# Fitting a minibinder to the MSP domain of yeast Scs2

A surface rich in lysines poses an awkward chemical problem. Their side chains are long, flexible and comfortable in water, so a partner must repay the cost of holding them still and displacing that water. Our target, the MSP domain of Saccharomyces cerevisiae vesicle-associated membrane protein-associated protein Scs2, presented such a surface.

The target sequence: AVEISPDVLVYKSPLTEQSTEYASISNNSDQTIAFKVKTTAPKFYCVRPNAAVVAPGETIQVQVIFLGLTEEPAADFKCRDKFLVITLPSPYDLNGKAVADVWSDLEAEFKQQAISKKIKVKYL

The starting minibinder, 88 residues long: QRRIKMTAEEVIELIKKGEADSIELYDSKTGKIVPFLLGSLEGLIFVLKQLEGVEYEVDDDGDIIIDKNKLPKDKLKIIEEQYEKENQ

The two are predicted to dock like this:
């Protein structure tokens, strides 16, 4: 099975400074997968890698770099930023192409086998 | 997780206040969330206007939850086309 963690990324004060949290994608299947990371708030984050393949039995760490706000938010501010990790089977050699270049082909063929997870963001 | 049933007009007001910011599709036949995330302001409002008369659920995280199996097929297709347009 493909496992994606955590459910929630937590960024601690000061929220005016850049900081990095990590998501983990574990491919516990016998098939190579490709993944892509989307967000509702692309201006506030840099995601590295935002797309890649994961071989059978491997785990990849994804850096989710929070870029920092102009000023500290009010103490009662609720962050509603979200990420979506989408995985698809990737059974073919990419021949040097990036996942981004083949993603729509993978979707067209394997949409029914997609596995996804929404990841929420919390400020502390 | 609290979910509150709302009309499209009520949801649009939440979007304008910044209290709702994404549409999520749910497949009640499988019990699974569809791999779908629509978060642009223009796309959200466009989709909600296509679905007048539909009751929505909005959770505390600002997700607007729509059961794909309660939508007419022509409305579901419009939503999926907007999602594909925004992911190009």
């Amino acid at each position: 099975a493909v496992e994606i963690s955590p459910d929630v990324l937590v960024y601690k004060s000061p929220l005016t400074e850049q900081s990095t949290e990590y998501a983990s994608i574990s491919n516990n299947s016998d098939q190579t997968i490709a993944f892509k990371v989307k967000t509702t708030a692309p201006k506030f984050y840099c995601v590295r890698p935002n797309a890649a393949v994961v071989a059978p039995g491997e785990t990849i760490q994804v850096q989710v770099i929070f870029l920092g706000l102009t000023e500290e938010p009010a103490a009662d501010f609720k962050c509603r930023d979200k990420f979506l990790v989408i995985t698809l089977p990737s059974p073919y050699d990419l021949n040097g192409k990036a996942v981004a270049d083949v993603w729509s082909d993978l979707e067209a063929e394997f949409k029914q086998q997609a596995i996804s997870k929404k990841i929420k963001v919390k400020y502390l | 997780q609290r979910r509150i049933k709302m009309t499209a007009e009520e949801v649009i007001e939440l979007i304008k206040k910044g209290e709702a910011d994404s549409i999520e599709l749910y497949d009640s036949k499988t019990g699974k969330i569809v791999p779908f995330l629509l978060g642009s302001l223009e796309g959200l409002i466009f989709v909600l206007k296509q679905l007048e008369g539909v009751e929505y659920e909005v959770d505390d995280d600002g997700d607007i939850i729509i059961d794909k199996n309660k939508l007419p097929k022509d409305k579901l297709k419009i939503i999926e086309e907007q999602y594909e347009k925004e992911n190009q």

Every structure and every shift in binding came from computation, and none was checked by experiment. A script chose the mutations and applied them to the incumbent, the best design so far. Residues belong to the binder unless marked as the target's.

## 1. Gly18→Glu, Ser22→Tyr, Pro35→Leu

We begin with Gly18→Glu in a loop, and Ser22→Tyr and Pro35→Leu in strands. The starting design had no reliable docking position, so their original contacts were unknown. With these mutations in place, the binder was predicted to bind about the same. It still found no definite seat, and the start remained the incumbent.

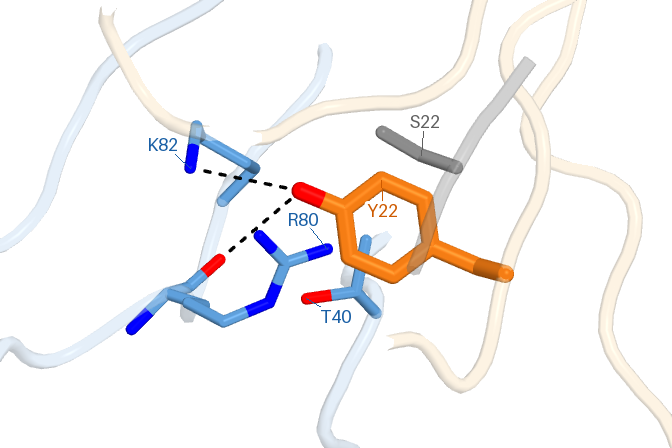
Ser22→Tyr, with the old side chain gray, the new one orange, and target Thr40, Arg80 and Lys82 blue. These views use one predicted model apiece and draw its polar contacts as dashes; the text follows the consensus of the predictions, so the two can differ.

## 2. Asp21→Asn, Tyr83→His

Next came Asp21→Asn in a loop and Tyr83→His in the third helix, again without known contacts. The predicted call was greatly enhanced binding, and this variant became the incumbent.

A defined complex emerged. Asn21 rested against target Thr40 and hydrogen-bonded to target Lys82 and the backbone of target Arg80, while His83 only grazed target Lys38. An amide can donate a hydrogen bond to a backbone carbonyl, which a carboxylate cannot. That might explain the gain, although neither mutation was tested alone.

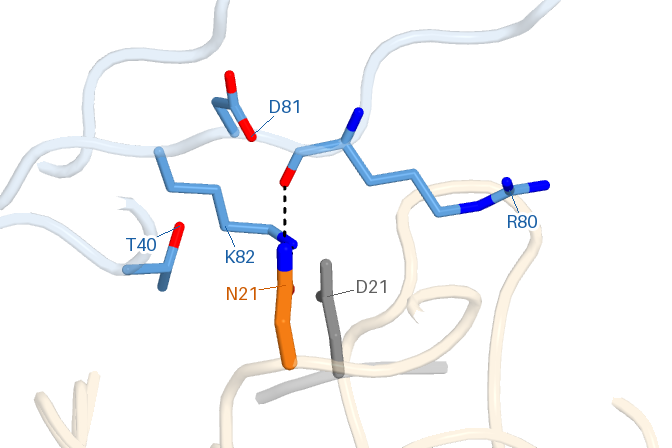
Asp21→Asn with target Thr40, Arg80, Asp81 and Lys82.

## 3. Asn21→Trp, Leu37→Thr, Asp61→Tyr

Asn21→Trp replaced that amide, alongside Leu37→Thr and Asp61→Tyr in other loops. Leu37 had nestled among target Lys38, Thr39, Thr40, Phe83 and Leu84, and Asp61 had formed salt bridges with target Lys78 and Lys120. Predicted binding dropped steeply, and the binder could no longer be placed reliably. Losing hydrogen bonds, nonpolar packing and charge pairing together was probably too much.

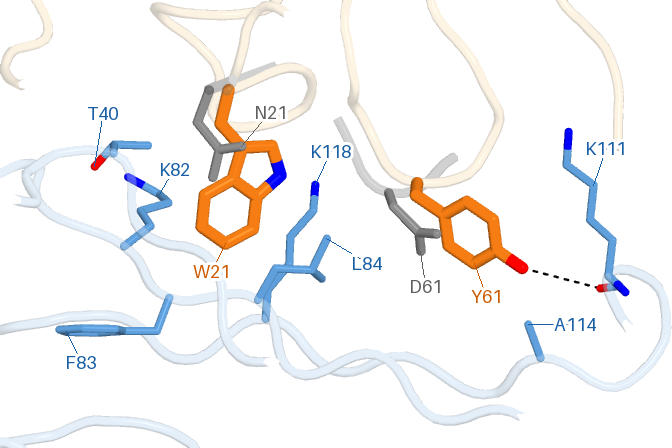
Asp61→Tyr and Asn21→Trp, with the old binder overlaid on the new pose, and target residues including Thr40, Lys82, Leu84 and Lys118.

## 4. Gly39→Trp, Asp60→Asn, Asp61→Arg

Gly39→Trp enlarged a loop residue that had brushed target Thr39. Asp60→Asn and Asp61→Arg changed an acidic pair, the first with a backbone hydrogen bond to target Arg80, the second bridging target Lys78 and Lys120. The complex was predicted to form far less readily, and no dependable arrangement remained. Arginine facing lysines plausibly caused repulsion, though tryptophan's bulk could also have interfered.

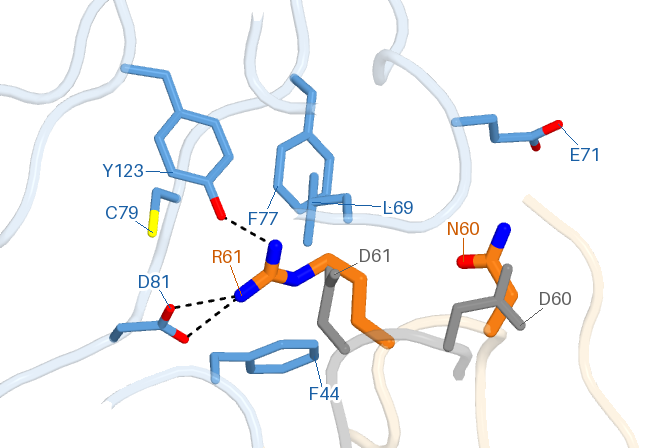
Asp61→Arg and Asp60→Asn, with the old binder overlaid on the new pose, and target residues including Glu71, Phe77 and Asp81.

## 5. Asn21→Asp, Gly39→Pro, His83→Tyr

Asn21→Asp and His83→Tyr restored the starting residues, the first beside target Thr40, Arg80 and Lys82, the second near target Lys38. Gly39→Pro altered the loop near target Thr39. Relative to the incumbent, the modelled interaction was far weaker, with no settled geometry. Undoing the second variant could account for that by itself, so we learned little about proline.

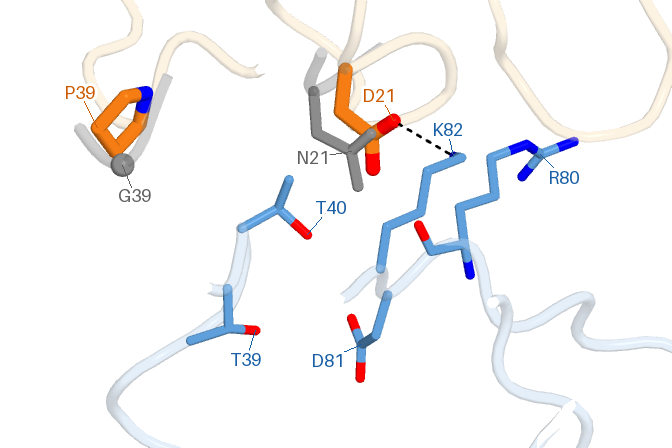
Asn21→Asp and Gly39→Pro with target Thr39, Thr40, Arg80 and Lys82.

## 6. Glu84→Lys, Asn87→Asp

Near the C-terminus came Glu84→Lys and Asn87→Asp. Glu84 had no lasting partner, while Asn87 had hydrogen-bonded to target Lys36 and Lys38. With both in place, the binder was expected to bind about as well, and the incumbent stayed.

Asp87 formed salt bridges with both lysines but also approached target Glu107, which Lys84 skimmed. Repulsion between the two acids may have offset the new attraction.

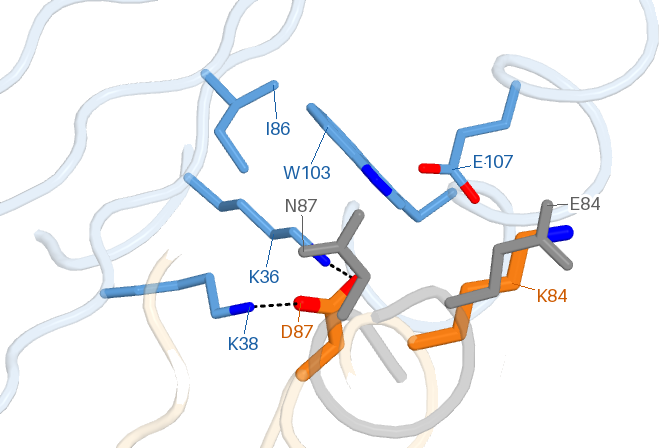
Asn87→Asp and Glu84→Lys with target Lys36, Lys38 and Glu107.

## 7. Glu24→Gln, Leu38→Ser, Glu86→Tyr

Glu24→Gln neutralized a strand residue paired with target Lys118. Leu38→Ser changed a marginal neighbor of target Thr40, and Glu86→Tyr a residue without a steady partner. The prediction here was reduced binding.

Gln24 hardly reached target Lys118, neither Ser38 nor Tyr86 engaged the target, and Asp60 lost its backbone hydrogen bond to target Arg80. The missing salt bridge seemed the simplest explanation, though it was not isolated.

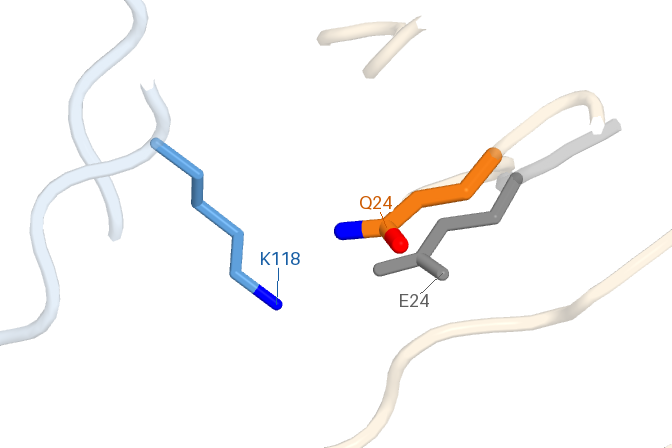
Glu24→Gln with target Lys118.

## 8. His83→Trp, Asn87→Trp

His83→Trp and Asn87→Trp put large rings where histidine had grazed target Lys38 and asparagine had hydrogen-bonded to target Lys36 and Lys38. Computed binding stayed roughly level, and neither was kept.

Trp83 lay against target Lys38 and Leu84, and Trp87 against target Lys36, Lys38 and Ile86. The added packing perhaps only repaid the lost hydrogen bonds.

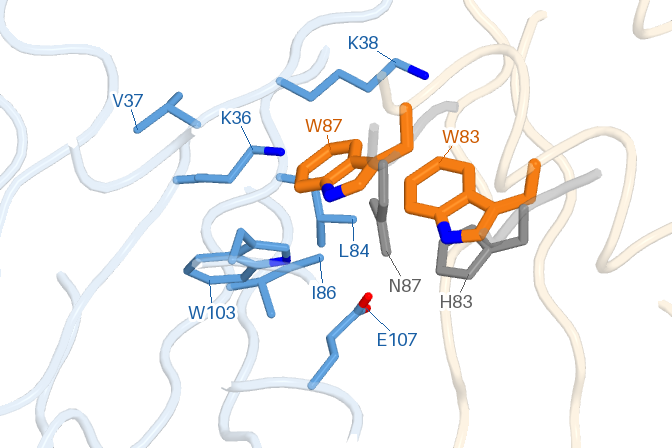
Asn87→Trp and His83→Trp with target Lys36, Lys38, Leu84 and Ile86.

## 9. His83→Gln, Glu86→Leu

His83→Gln revisited that light contact with target Lys38, and Glu86→Leu replaced the unengaged acid. The complex was expected to form about as readily, leaving the incumbent unchanged.

Gln83 remained peripheral and Leu86 found no partner, so presumably little was at stake. Salt bridges appeared from Glu80 to target Lys111 and from Glu84 to target Lys36, without evident benefit.

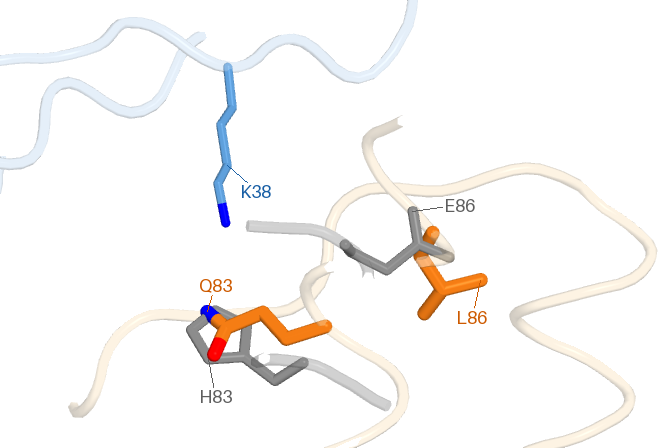
His83→Gln and Glu86→Leu with target Lys38.

## 10. Glu24→Asp, Leu37→Val, Glu86→Asp

Now consider shortening three side chains by one carbon each: Glu24→Asp opposite target Lys118, Leu37→Val on the patch around target Thr40 and Leu84, and Glu86→Asp at the unpartnered loop position. Relative to the incumbent, the predicted interaction became far stronger, and all three were carried forward.

Asp24 kept the salt bridge. Val37 retained most of the packing, though it lost target Phe83 and a backbone hydrogen bond to target Lys38. Asp86 now held that lysine through packing, a salt bridge and a backbone hydrogen bond. Elsewhere, Ser22 hydrogen-bonded to target Lys82, Pro35 met target Leu84, and Asp63 paired with target Lys120. Shorter side chains may have allowed a closer fit overall, but the credit belonged to the set.

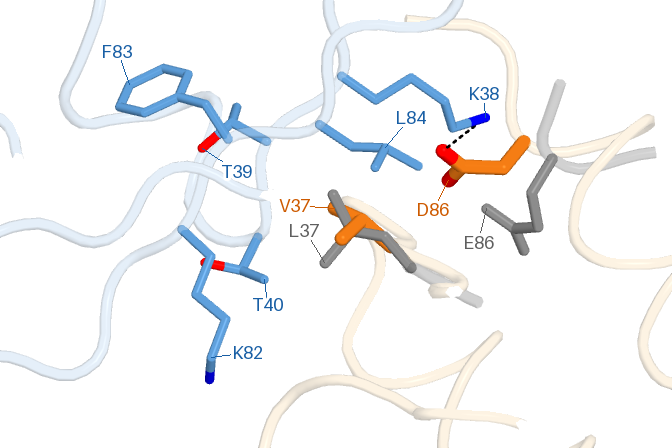
Leu37→Val and Glu86→Asp with target Lys38, Thr39, Thr40 and Leu84.

## 11. Val37→Tyr, Asp61→Ala

Val37→Tyr enlarged the residue seated on target Lys38, Thr39, Thr40 and Leu84, while Asp61→Ala trimmed the partner of target Lys78 and Lys120. Predicted binding fell sharply, and the docking became uncertain. Crowding at one site, lost charge pairing at the other, or both could have been responsible.

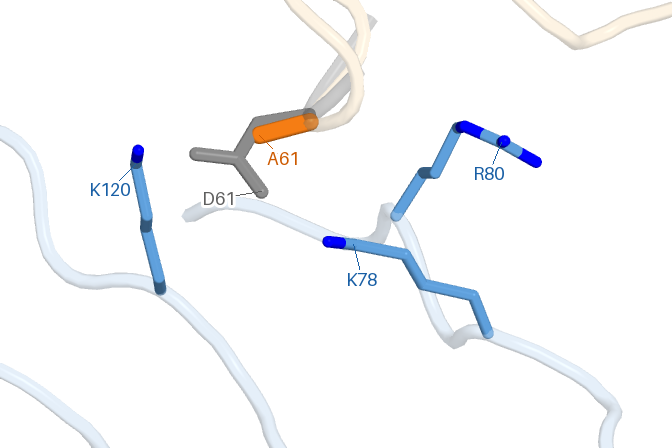
Asp61→Ala with target Lys78, Arg80 and Lys120.

## 12. Asp61→Gln, His83→Asp, Gln88→Thr

Asp61→Gln changed the same bridging acid, together with His83→Asp and Gln88→Thr. By now His83 packed against target Lys38 with a backbone hydrogen bond, and Gln88 lay along target Lys38 and Thr39. The complex was predicted to form less readily.

Gln61 kept a backbone hydrogen bond to target Lys82 but neither salt bridge, suggesting that polarity could not replace charge. Asp83 paired with target Lys38, at the possible cost of approaching target Glu107. Thr88 contacted target Thr39 and Pro42.

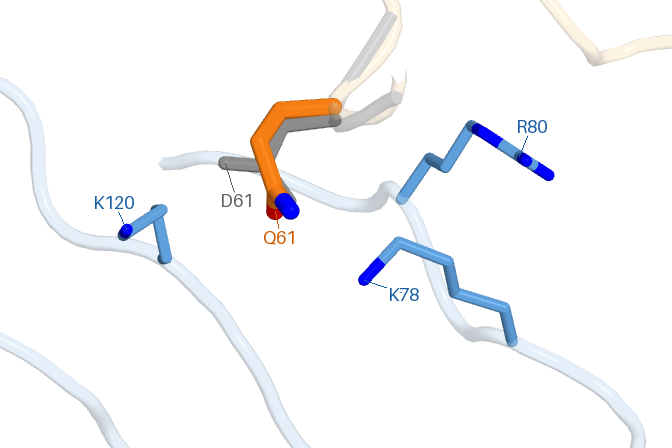
Asp61→Gln with target Lys78, Arg80 and Lys120.

## 13. Asp24→Trp, Pro35→Val, His83→Tyr

Asp24→Trp replaced an acid paired with target Lys118, Pro35→Val a ring resting on target Leu84 and Lys118, and His83→Tyr a partner of target Lys38. With these in place, the binder was expected to bind far worse.

It shifted on the surface. Trp24 covered target Leu84 and Lys118, Val35 lost contact, and Tyr83 hydrogen-bonded to target Glu107. Ser22 also let go of target Lys82. Tryptophan may have taken over proline's place while sacrificing a salt bridge.

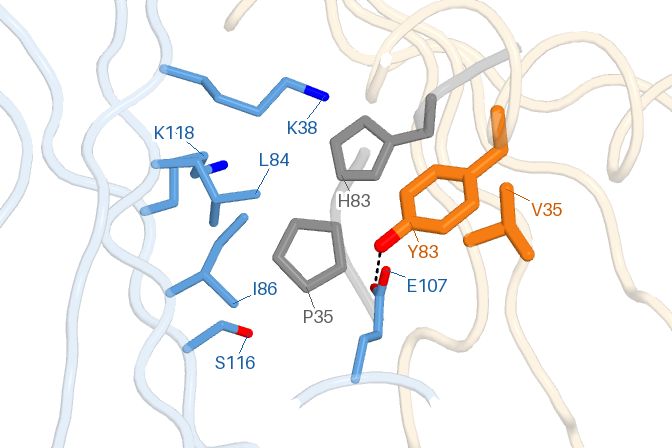
His83→Tyr and Pro35→Val with target Lys38, Leu84, Glu107 and Lys118.

## 14. Gly39→Tyr, Gln88→Tyr

Gly39→Tyr added a ring where glycine had skirted target Thr39, Thr40 and Pro42. Gln88→Tyr replaced an amide bonded to the backbone of target Thr39. The predicted call was much reduced binding.

Tyr39 hydrogen-bonded to the backbone of target Lys38 and Thr39, but Tyr88 made only glancing contact. Ser22 lost target Lys82, and Pro35 lost target Leu84. A local gain had apparently disturbed the wider fit.

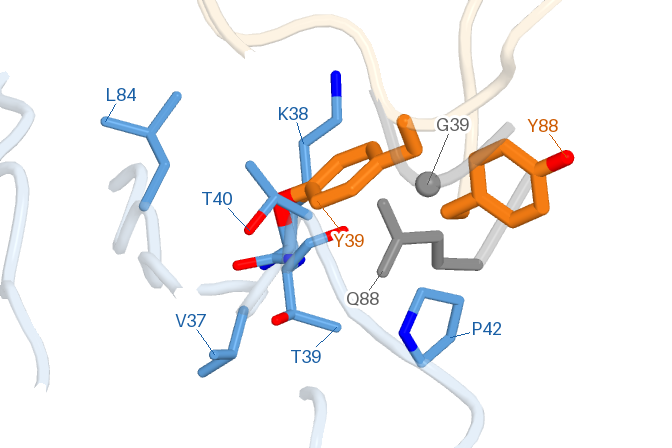
Gly39→Tyr and Gln88→Tyr with target Val37, Lys38, Thr39, Thr40 and Pro42.

## 15. Leu38→Tyr, Asp61→Gln, Asp86→Gln

Leu38→Tyr changed a residue at the fringe of target Thr39 and Thr40. Asp61→Gln neutralized the partner of target Lys78 and Lys120, and Asp86→Gln that of target Lys38. Computed binding dropped a long way.

Tyr38 stayed marginal, and both glutamines kept backbone hydrogen bonds while the salt bridges vanished. The setback exceeded that of variant 12, which shared Asp61→Gln, hinting that the charge on Asp86 mattered too.

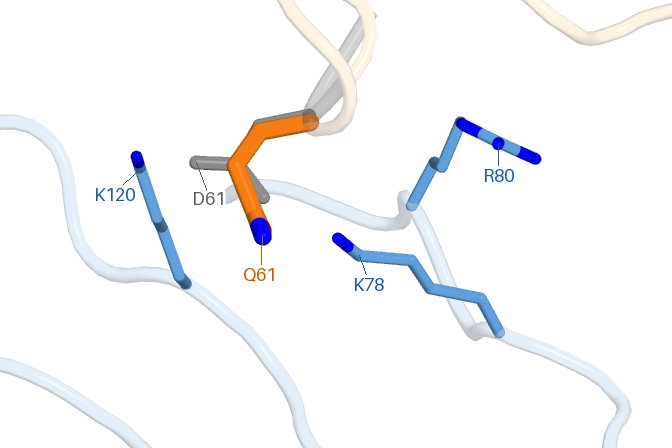
Asp61→Gln with target Lys78, Arg80 and Lys120.

## 16. Tyr26→Glu, Leu48→Ile

Tyr26→Glu in the second strand and Leu48→Ile in the second helix changed residues with no persistent target contact. The complex was predicted to form slightly more readily, and both were kept. Neither new residue engaged the target, so the contacts did not explain this small gain.

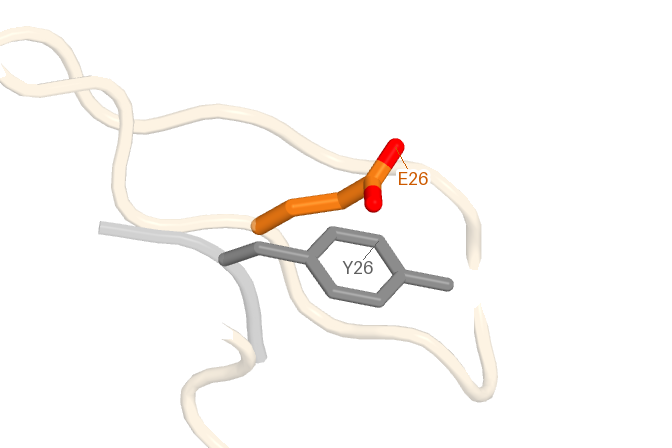
Tyr26→Glu, with no target residue near enough to be drawn.

## What the target asked of a binder

Variant 16 was the best overall, with predicted binding far above the start. It carried Asp21→Asn, Glu24→Asp, Tyr26→Glu, Leu37→Val, Leu48→Ile, Tyr83→His and Glu86→Asp.

Its sequence: QRRIKMTAEEVIELIKKGEANSIDLEDSKTGKIVPFVLGSLEGLIFVIKQLEGVEYEVDDDGDIIIDKNKLPKDKLKIIEEQHEKDNQ

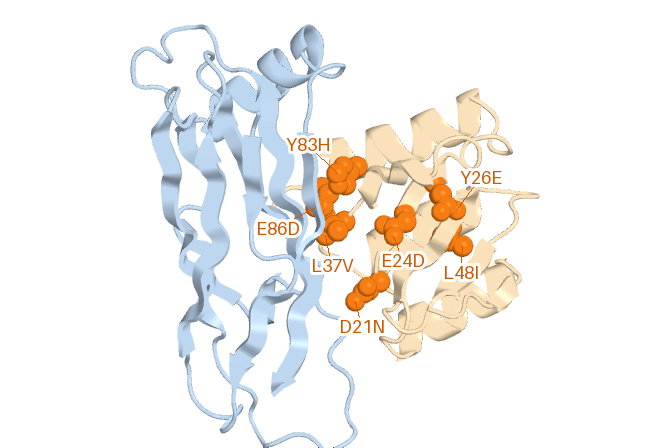
The final complex, with the target pale blue, the binder pale orange, and side chains differing from the start as orange spheres.

The predictions favored well-placed acids around a compact nonpolar contact. Asp24 met target Lys118, Asp86 met target Lys38, and Asp60, Asp61 and Asp63 together engaged target Lys78, Arg80, Lys82, Lys118 and Lys120. Pro35 and Val37 supplied modest hydrophobic side chains against target Leu84. Neutral polar residues filled out the fit, with Asn21 and Ser22 at target Lys82, His83 at target Lys38 and Gln88 at target Thr39.

They disfavored every variant that removed the charge at position 24 or 61, replaced Asn21 or Gly39, or put threonine or tyrosine at position 37, although these mutations always came with others. Extra aromatic packing near the C-terminus brought no clear predicted gain, nor did variants with new acids close to target Glu107. The models preferred short side chains that let the whole interface meet at once.